# A nanobody against an Aquimarina DUF4251 protein

Our target was a DUF4251 domain-containing protein from unclassified Aquimarina.

Target sequence: MKILILGFLTLSFMTRSLDIEKLLYKHIDQIQNALPIHEGNHPSINSYVIKGDYEYLGEQYKDIYISTDKNKIIQNFSFGIIGRMNRQFYDKMITEYGEPDEITKKDNITTGKPSISRGITSMESTYTLKECTFEEEPLYIIWNKEGYTVKVLLKQEQRTTIKSIFITIGNVNL

Starting nanobody, numbered sequentially along the chain: QVQLQESGGGLVQAGGSLRLSCAASGSLADVDEVGWYRQAPGKQREFVAISLLGAIIYAGSVKGRFTISRDNAKNTVYLQMNSLEPEDTAVYYCNVLLDFRWYWGQGTQVTVSA

Modelled complex:
Amino acid sequence: MKILILGFLTLSFMTRSLDIEKLLYKHIDQIQNALPIHEGNHPSINSYVIKGDYEYLGEQYKDIYISTDKNKIIQNFSFGIIGRMNRQFYDKMITEYGEPDEITKKDNITTGKPSISRGITSMESTYTLKECTFEEEPLYIIWNKEGYTVKVLLKQEQRTTIKSIFITIGNVNL
Amino acid sequence: QVQLQESGGGLVQAGGSLRLSCAASGSLADVDEVGWYRQAPGKQREFVAISLLGAIIYAGSVKGRFTISRDNAKNTVYLQMNSLEPEDTAVYYCNVLLDFRWYWGQGTQVTVSA
């Protein structure tokens, strides 16, 4: 049986949850409705998507993205939730994963000096980082669990107007 | 969508320097994160340096020795690696986060001899 994203739900609320912890580090063939993502004219061998409407800790999102290694072993799941992370959602994360190992915001701008060498122009505007509370509008939050990591990126300062929450679970490498 | 290709790896003696490049097939101006990761034999992939919405984060083991930078006009990300140690031996990967998707390069081998 493929591991079902389509667990039995009430008909009026056809949202689905994915049991990510059971699927991590399994072969991608465990997920029969995962589709290779095309990169240019070629299907990717390492990137997949599961299309649909999903729920994570009570928040709705569309489409789940999957990265695998070269042997098609699932390394992580990622998805985006539109909107700001509110206290209620954060508290559900705490209930699920405990206190975070890191919660961090931008602090001060640090400006590097540009250099032109070997025909390369480099410009860097950087920020220092500071440990913070959830109320201080963090940039990212990390939970390190046994065998996997949960990384939350909070896109709340973007010029593009849409606030979002980006979540990666598994081998996130932060 | 974007394709990434790393280059600049090779063999270097301890104490030496290398500069890795990651060429992107499209614009990097709107990416949410660019990063360098590495994987040593028998170990999990780990982050090295990340530029995240303007904030730069280094792994503790490379802070002060490695520098991430980018040139948006050339759609290229760089990792300057100084004071290399044998423990830095790994395949180095770049990645970007764009439109809720991770894009990864194929990797470049860095080998640091004692």
């Amino acid at each position: 049986m493929k591991i079902l994203i389509l667990g039995f739900l009430t008909l009026s609320f056809m949202t689905r949850s994915l049991d990510i912890e059971k699927l991590l580090y399994k072969h991608i063939d465990q997920i029969q409705n995962a589709l290779p993502i095309h990169e240019g004219n070629h299907p990717s061998i390492n990137s997949y998507v599961i299309k649909g409407d999903y729920e994570y800790l009570g928040e709705q999102y569309k489409d789940i993205y999957i990265s695998t290694d070269k042997n098609k072993i699932i390394q992580n799941f990622s998805f985006g939730i539109i909107g700001r992370m509110n206290r209620q959602f954060y508290d559900k994360m705490i209930t699920e994963y405990g206190e975070p190992d890191e919660i961090t915001k931008k602090d001060n701008i640090t400006t590097g000096k540009p250099s032109i060498s070997r025909g390369i122009t480099s410009m860097e505007s950087t920020y220092t980082l500071k440990e913070c509370t959830f109320e201080e509008e963090p940039l990212y939050i990390i939970w390190n669990k046994e065998g996997y990591t949960v990384k939350v990126l909070l896109k709340q300062e973007q010029r593009t107007t849409i606030k979002s929450i980006f979540i990666t679970i598994g081998n996130v490498n932060l | 969508q974007v394709q990434l290709q790393e280059s600049g790896g090779g063999l270097v003696q301890a104490g030496g320097s290398l500069r890795l490049s990651c060429a992107a097939s499209g614009s990097l101006a709107d990416v949410d994160e660019v990063g360098w990761y590495r994987q040593a034999p028998g170990k999990q992939r780990e982050f090295v340096a990340i530029s995240l919405l303007g904030a730069i984060i280094y792994a503790g083991s490379v802070k002060g020795r490695f520098t991430i930078s980018r040139d948006n006009a050339k759609n290229t990300v760089y990792l300057q690696m100084n004071s290399l140690e044998p423990e830095d031996t790994a395949v180095y990967y770049c990645n970007v986060l764009l439109d809720f998707r991770w894009y990864w390069g194929q990797g470049t081998q860095v080998t640091v001899s004692a």

Every structure and binding effect here is a model prediction, and experiments might tell a different story.

## 1. L52E

Our first mutant, L52E, had lower predicted affinity than its parent, the starting nanobody. Binder L52, in CDR2, had rested against the target's L139, Y140 and L153. With glutamate there, the model could not place the nanobody reliably. A charge is costly to bury, so this greasy patch probably suited leucine better.

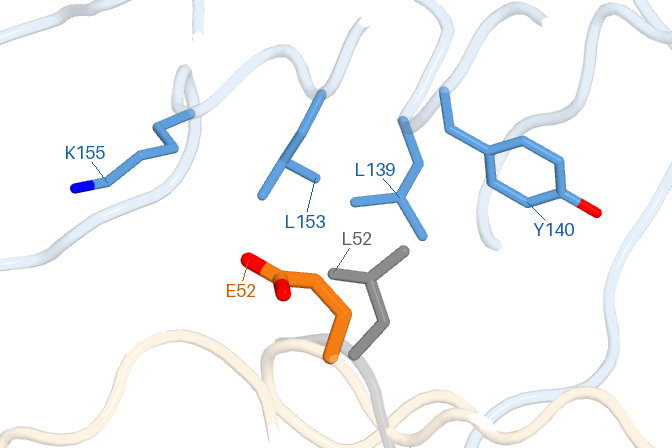
L52E laid onto the parent's pose near target L139, Y140, L153 and K155, with the old side chain gray, the new one orange and target residues blue. Dashes in these pictures mark polar contacts in a single prediction; a bond that most other predictions lack is treated as absent in the text.

## 2. L53Y/I57W

The model said L53Y/I57W weakened the interface. In CDR2, binder L53 had touched target L139, L153 and K155 and hydrogen-bonded through its backbone to K106, while binder I57 lay against target L129 and Y140. The mutant found no convincing binding position. Perhaps the aromatic rings were too bulky, though either mutation could have been responsible.

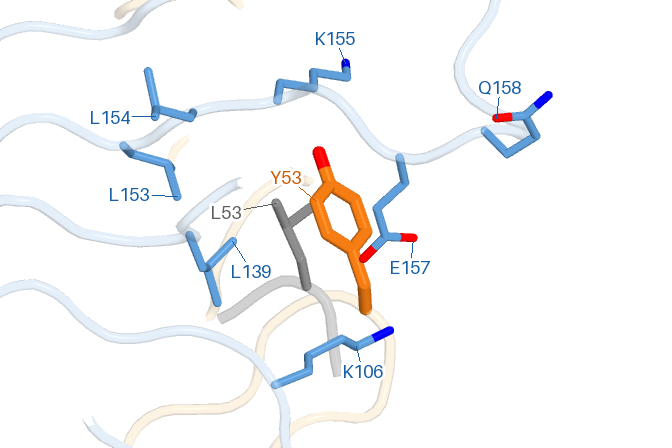
L53Y beside target K106, L139, L153 and K155.

## 3. D32Q/F100M

D32Q/F100M was expected to weaken the complex. Binder D32, in CDR1, had formed a salt bridge with target K155, and binder F100, in CDR3, had covered target G80, I82, S164 and F166. The mutant's placement was uncertain. Glutamine gave up the negative charge and methionine the flat ring, and either loss could have mattered.

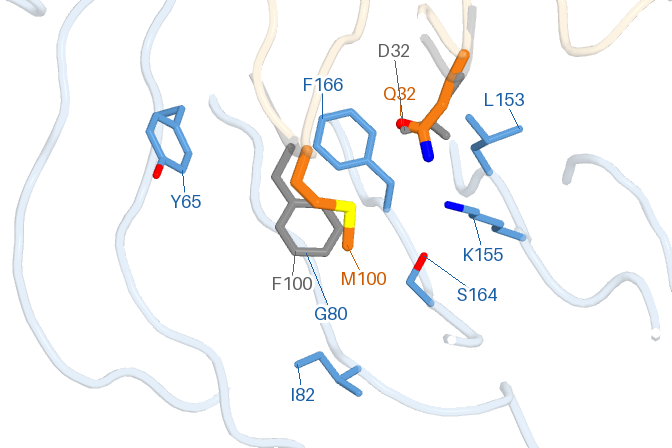
D32Q and F100M among target G80, I82, K155, S164 and F166.

## 4. G54N/I56V

For G54N/I56V, predicted affinity was lower than the parent's. In CDR2, binder G54 had made a backbone-to-backbone hydrogen bond with target Y127, and binder I56 had leaned on target T126. No dependable complex emerged. Glycine allows close approaches and unusual backbone angles, so asparagine may have disturbed the loop, while valine offered less surface than isoleucine.

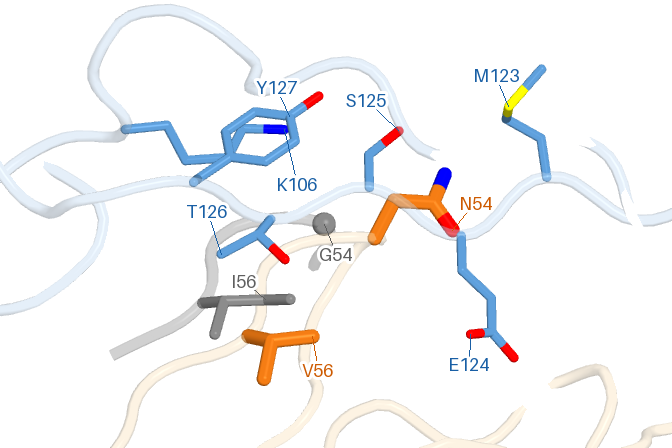
G54N and I56V beside target S125, T126 and Y127.

## 5. A55R/F100I

According to the model, A55R/F100I loosened the interface. Binder A55, in CDR2, had sat against target L129, and the mutant could not be docked with confidence. A long, charged arginine was plausibly a poor neighbor for that leucine. Meanwhile, the branched isoleucine may not have covered target G80 and F166 as the binder's phenylalanine had.

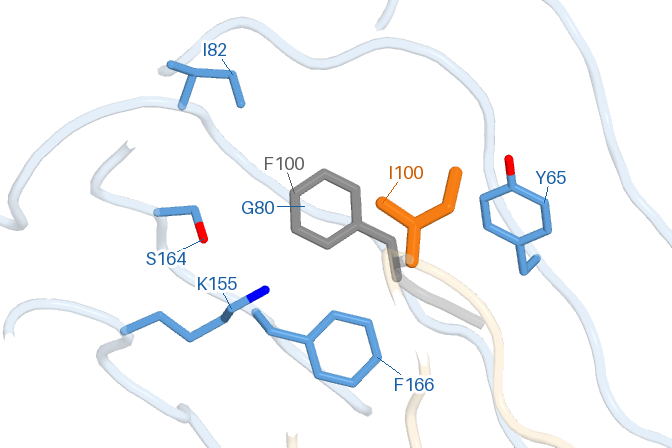
F100I laid onto the parent's pose near target G80, I82, S164 and F166.

## 6. D32S/R101L

We come to D32S/R101L, which was expected to give a weaker complex. Serine could not reproduce binder D32's salt bridge to target K155. Binder R101, in CDR3, had lain against target I37 and Y65, a reminder that arginine's long side chain can pack as well as carry charge. Leucine might have lacked the reach, but the pose was too uncertain to tell.

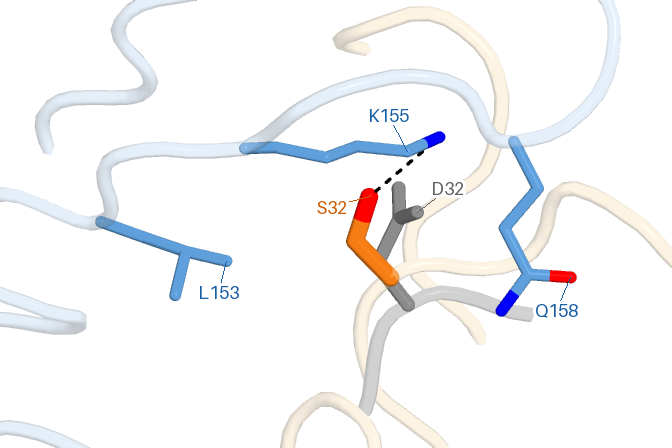
D32S near target L153, K155 and Q158.

## 7. G54M/F100I

G54M/F100I also came out below the parent in predicted affinity. It put a long side chain where the binder's backbone met target Y127, and again removed the ring that lay on target F166. The model settled on no clear arrangement, and since F100I had appeared only in pairs, its share of the loss stayed unknown.

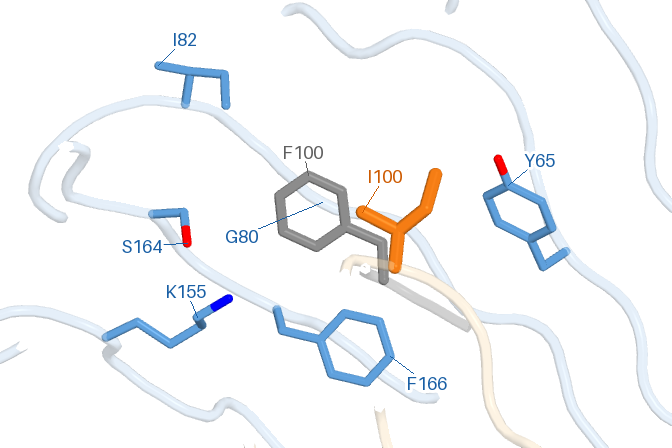
F100I superimposed on the parent's pose beside target G80, I82 and F166.

## 8. G54P/L97F

The model judged that G54P/L97F weakened the interface. Proline restricts the backbone and has no amide hydrogen, which could have upset binder G54's pairing with target Y127. In CDR3, binder L97 had touched target F166, where phenylalanine may have been crowded. The mutant had no trustworthy pose, and the starting nanobody remained the parent.

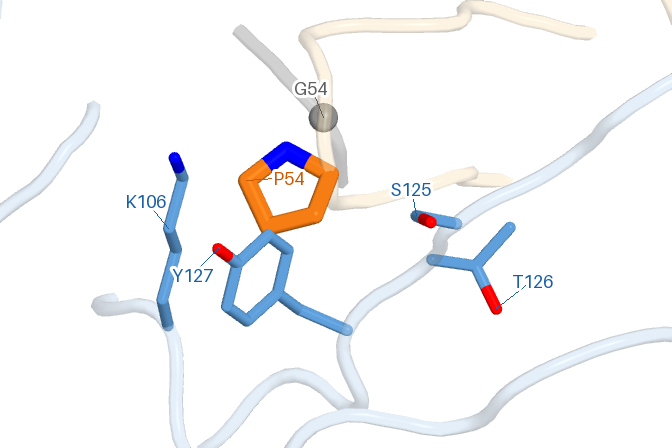
G54P laid onto the parent's pose near target K106, S125, T126 and Y127.

## 9. V34L/D99L

V34L/D99L was expected to strengthen the complex, and it became the new parent. Neither binder position, 34 in CDR1 or 99 in CDR3, touched the target consistently before or after. Instead the nanobody shifted: its framework R70 gained packing and a salt bridge with target E124, while its W102 lost a hydrogen bond to target T168. The effect was presumably indirect, and we could not credit either mutation alone.

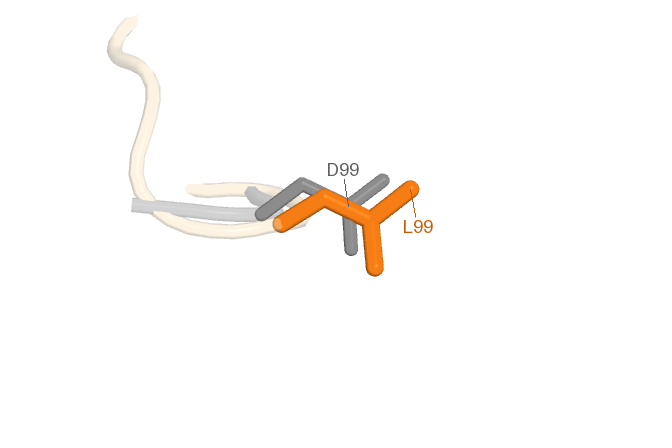
D99L, with no target residue close enough to be drawn.

## 10. V31A

With V31A, predicted affinity was much higher than the parent's, and the mutation was carried forward. Neither valine nor alanine at this CDR1 position made steady contact with the target. Elsewhere, binder R45 gained a hydrogen bond to the backbone of target L174, binder L53 settled against target K155, and binder Y93 met target P43.

There were losses too: binder E33's salt bridge to target K151, and the packing of binder Q1 and Y37 on target E39 and N173, respectively. This was a single mutation, so the credit was clear, but the contacts did not explain so large a gain. A smaller side chain may have let CDR1 settle differently.

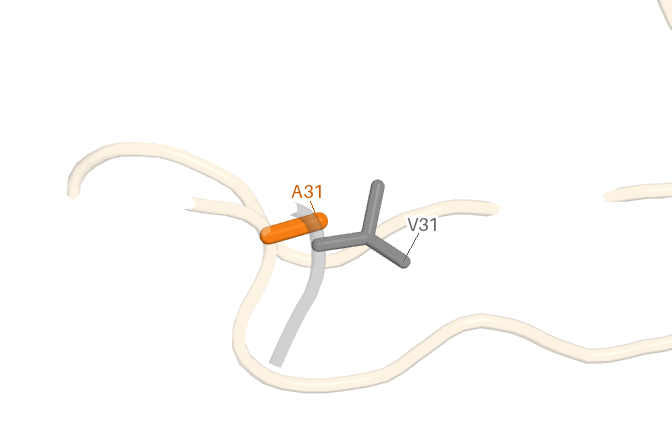
V31A, with no target residue near enough to show.

## 11. L97T/R101L

The model said L97T/R101L greatly weakened the interface. In the current parent, binder L97 touched target F166, and binder R101 both lay against target I37 and Y65 and hydrogen-bonded to the backbone of target E39. The mutant could not be placed reliably. Threonine offered less hydrophobic surface and leucine had no polar tip, so both CDR3 contacts may have suffered.

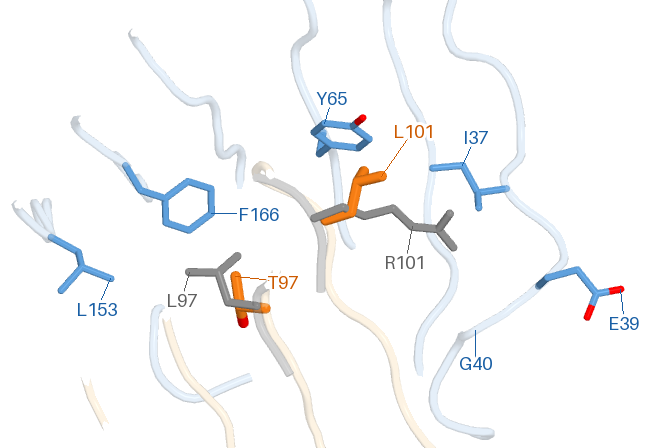
L97T and R101L laid onto the parent's pose near target I37, E39, Y65 and F166.

## 12. F100H/R101N

F100H/R101N was expected to weaken the complex considerably. Binder H100 touched target Y65 and F166 but no longer G80, I82 or S164. Binder N101 kept target Y65 while losing I37 and the bond to E39's backbone.

As the nanobody shifted, its E33 regained the salt bridge to target K151 and its R45 let go of target H42 and S44. The smaller polar side chains apparently covered this largely hydrophobic surface less well.

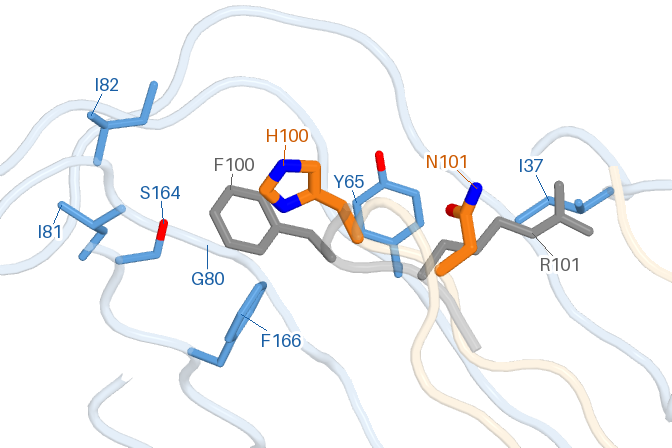
F100H and R101N among target I37, Y65, G80, I82 and F166.

## 13. G54V/L97M

Predicted affinity for G54V/L97M fell far below the parent's. Binder G54 had by now only grazed target K106, S125, T126 and Y127, and binder L97 still rested on target F166. No credible pose was found. Every mutant replacing this glycine had lost ground, suggesting a need for its small size or flexibility, although each carried a second mutation.

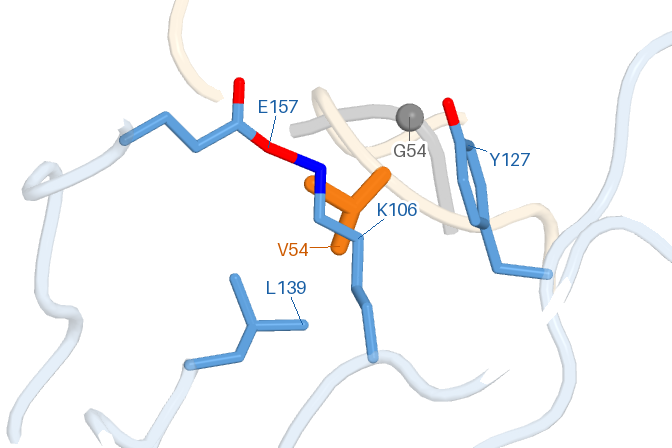
G54V laid onto the parent's pose near target K106, Y127 and L139.

## 14. F100L/Y103E

In the model, F100L/Y103E weakened the interface sharply. Binder L100 kept only target G80 from phenylalanine's patch, so being hydrophobic did not seem to be enough. Binder Y103, in CDR3, had just brushed target G40, whereas E103 brought a negative charge close to target E39. The nanobody also shifted, and its I56 left target T126. Lost packing and charge repulsion probably both contributed.

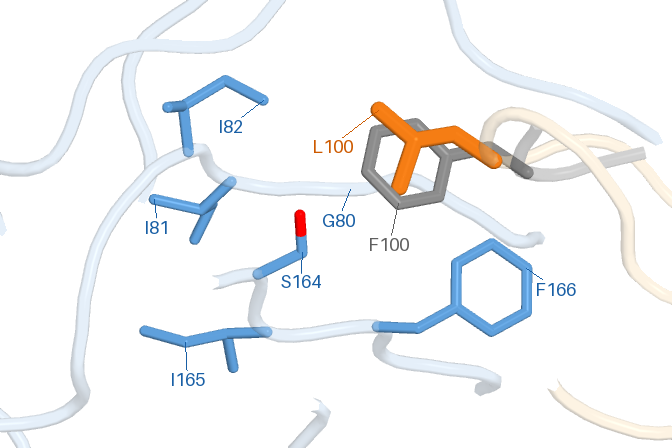
F100L beside target G80, I82, S164 and F166.

## 15. L99D/W102H

L99D/W102H was expected to strengthen the complex, and it took over as the parent. Binder position 99 returned to aspartate, still without steady target contact. In CDR3, binder W102 had only skimmed target G40 and F166, whereas H102 hydrogen-bonded to target T168. The smaller ring may have positioned its nitrogen better for that threonine, though the mutations were not tested separately.

The pose moved as well. Binder Q3 engaged target E39, and binder D32 gained packing on target F166. Binder R45 lost target H42 and S44, as it had in mutant 12, so those contacts seemed dispensable.

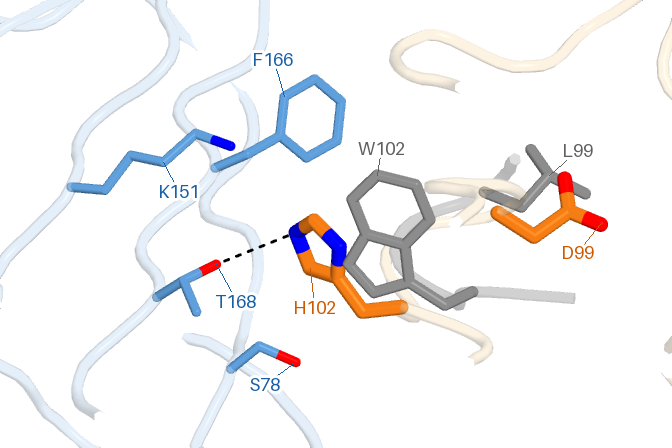
L99D and W102H, with target S78, K151, F166 and T168.

## 16. A29S/L52E

A29S/L52E had lower predicted affinity than the new parent. Binder position 29, in CDR1, made no steady target contact in either form. This time binder E52 could be placed: it formed salt bridges with target K106 and K155 and touched L139, but gave up leucine's packing on Y140 and L153.

Binder E33 gained a hydrogen bond to target Y140, while binder Q3 and R45 lost theirs to target E39 and N173, respectively. Taken with mutant 1, this suggested that salt bridges did not repay the loss of leucine's hydrophobic fit.

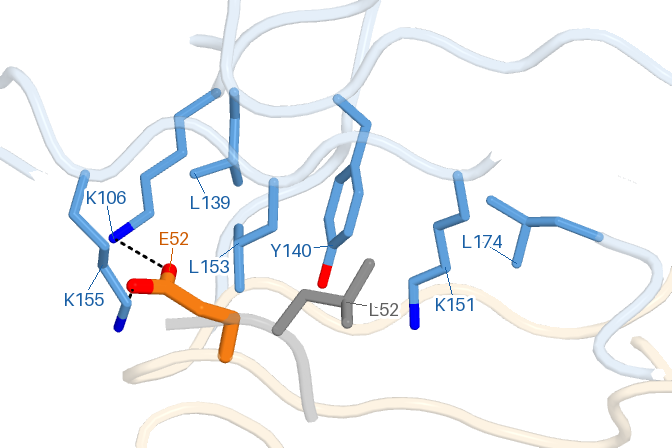
L52E among target K106, L139, Y140, L153 and K155.

## 17. D32Y/A55L

The model said D32Y/A55L weakened the interface severely. Binder D32 had touched target F166 and paired with K155, while binder A55 lay in light contact with target K106, S125, L129 and L139. The mutant's position could not be pinned down. Tyrosine removed the charge, and both mutations added bulk where there may have been little room.

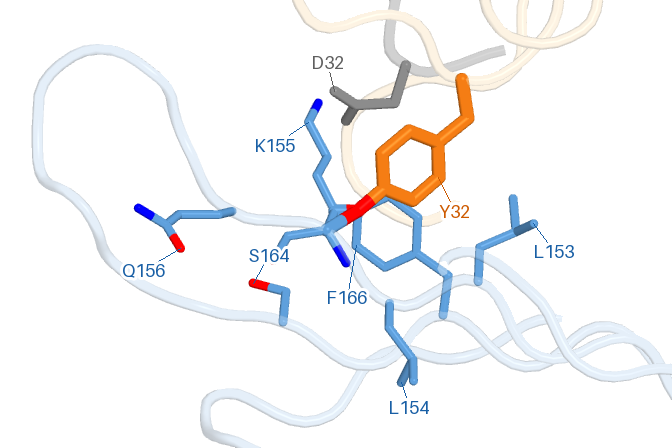
D32Y near target L153, K155, S164 and F166.

## 18. L53A/F100D

L53A/F100D was expected to leave the complex much weaker. Binder A53 kept target L139 but lost L153, K155 and the backbone hydrogen bond to K106. Binder D100 still touched target F166 and formed a salt bridge with K155, yet left G80, I82 and S164. Once again, a new charge pair apparently failed to compensate for lost packing.

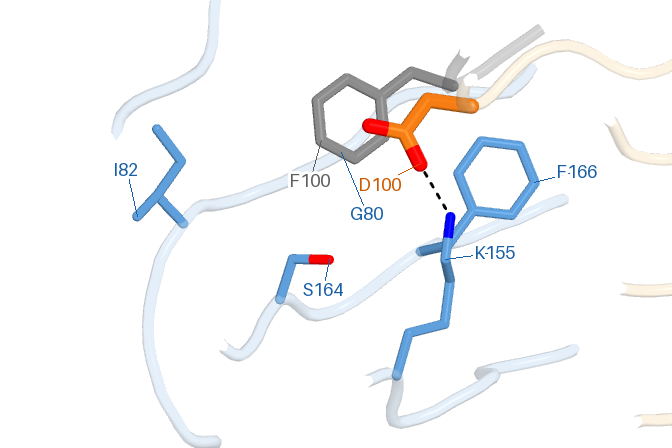
F100D beside target G80, I82, K155, S164 and F166.

## The final design

The best design was mutant 15, which differed from the start by V31A/V34L/W102H. Its predicted binding was far better, and its interface was modelled with confidence.

Final sequence: QVQLQESGGGLVQAGGSLRLSCAASGSLADADELGWYRQAPGKQREFVAISLLGAIIYAGSVKGRFTISRDNAKNTVYLQMNSLEPEDTAVYYCNVLLDFRHYWGQGTQVTVSA

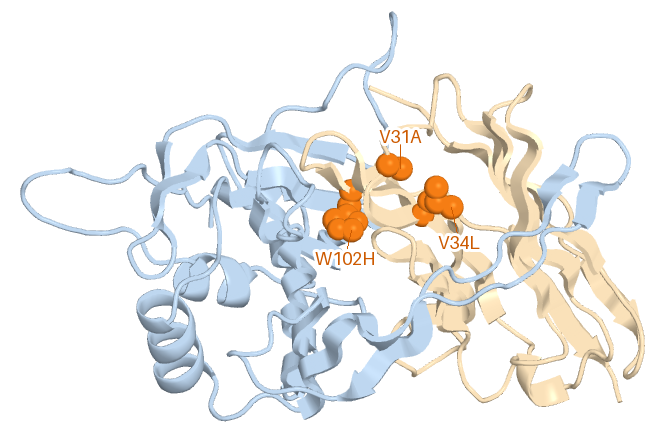
The whole final complex, with the target pale blue, the binder pale orange and the side chains that differ from the start as orange spheres.

## What this target wants

The predictions favored hydrophobic packing from CDR2 and CDR3. In CDR2, that meant leucines at 52 and 53 and isoleucine at 57 against the target's L129, L139, Y140 and L153, with small residues at 54 and 55. In CDR3, it meant phenylalanine at 100 over target G80, I82, S164 and F166, leucine at 97 against target F166, and arginine at 101 along target I37 and Y65.

Around this core, they favored binder D32 paired with target K155 and binder H102 bonded to target T168. Alanine at binder 31 gave the clearest gain, apparently indirectly, and L34 ended up against target M123. The binder's framework also contributed in the final model, with I68 and R70 meeting target M123, and R45 and F47 meeting target N173, though none of these was mutated.

The predictions went against adding bulk at binder 54 or 55, replacing the phenylalanine at 100, putting an acid near target E39, and trading hydrophobic packing for salt bridges. Most of these lessons came from paired mutations, so the overall pattern was firmer than the verdict on any one residue.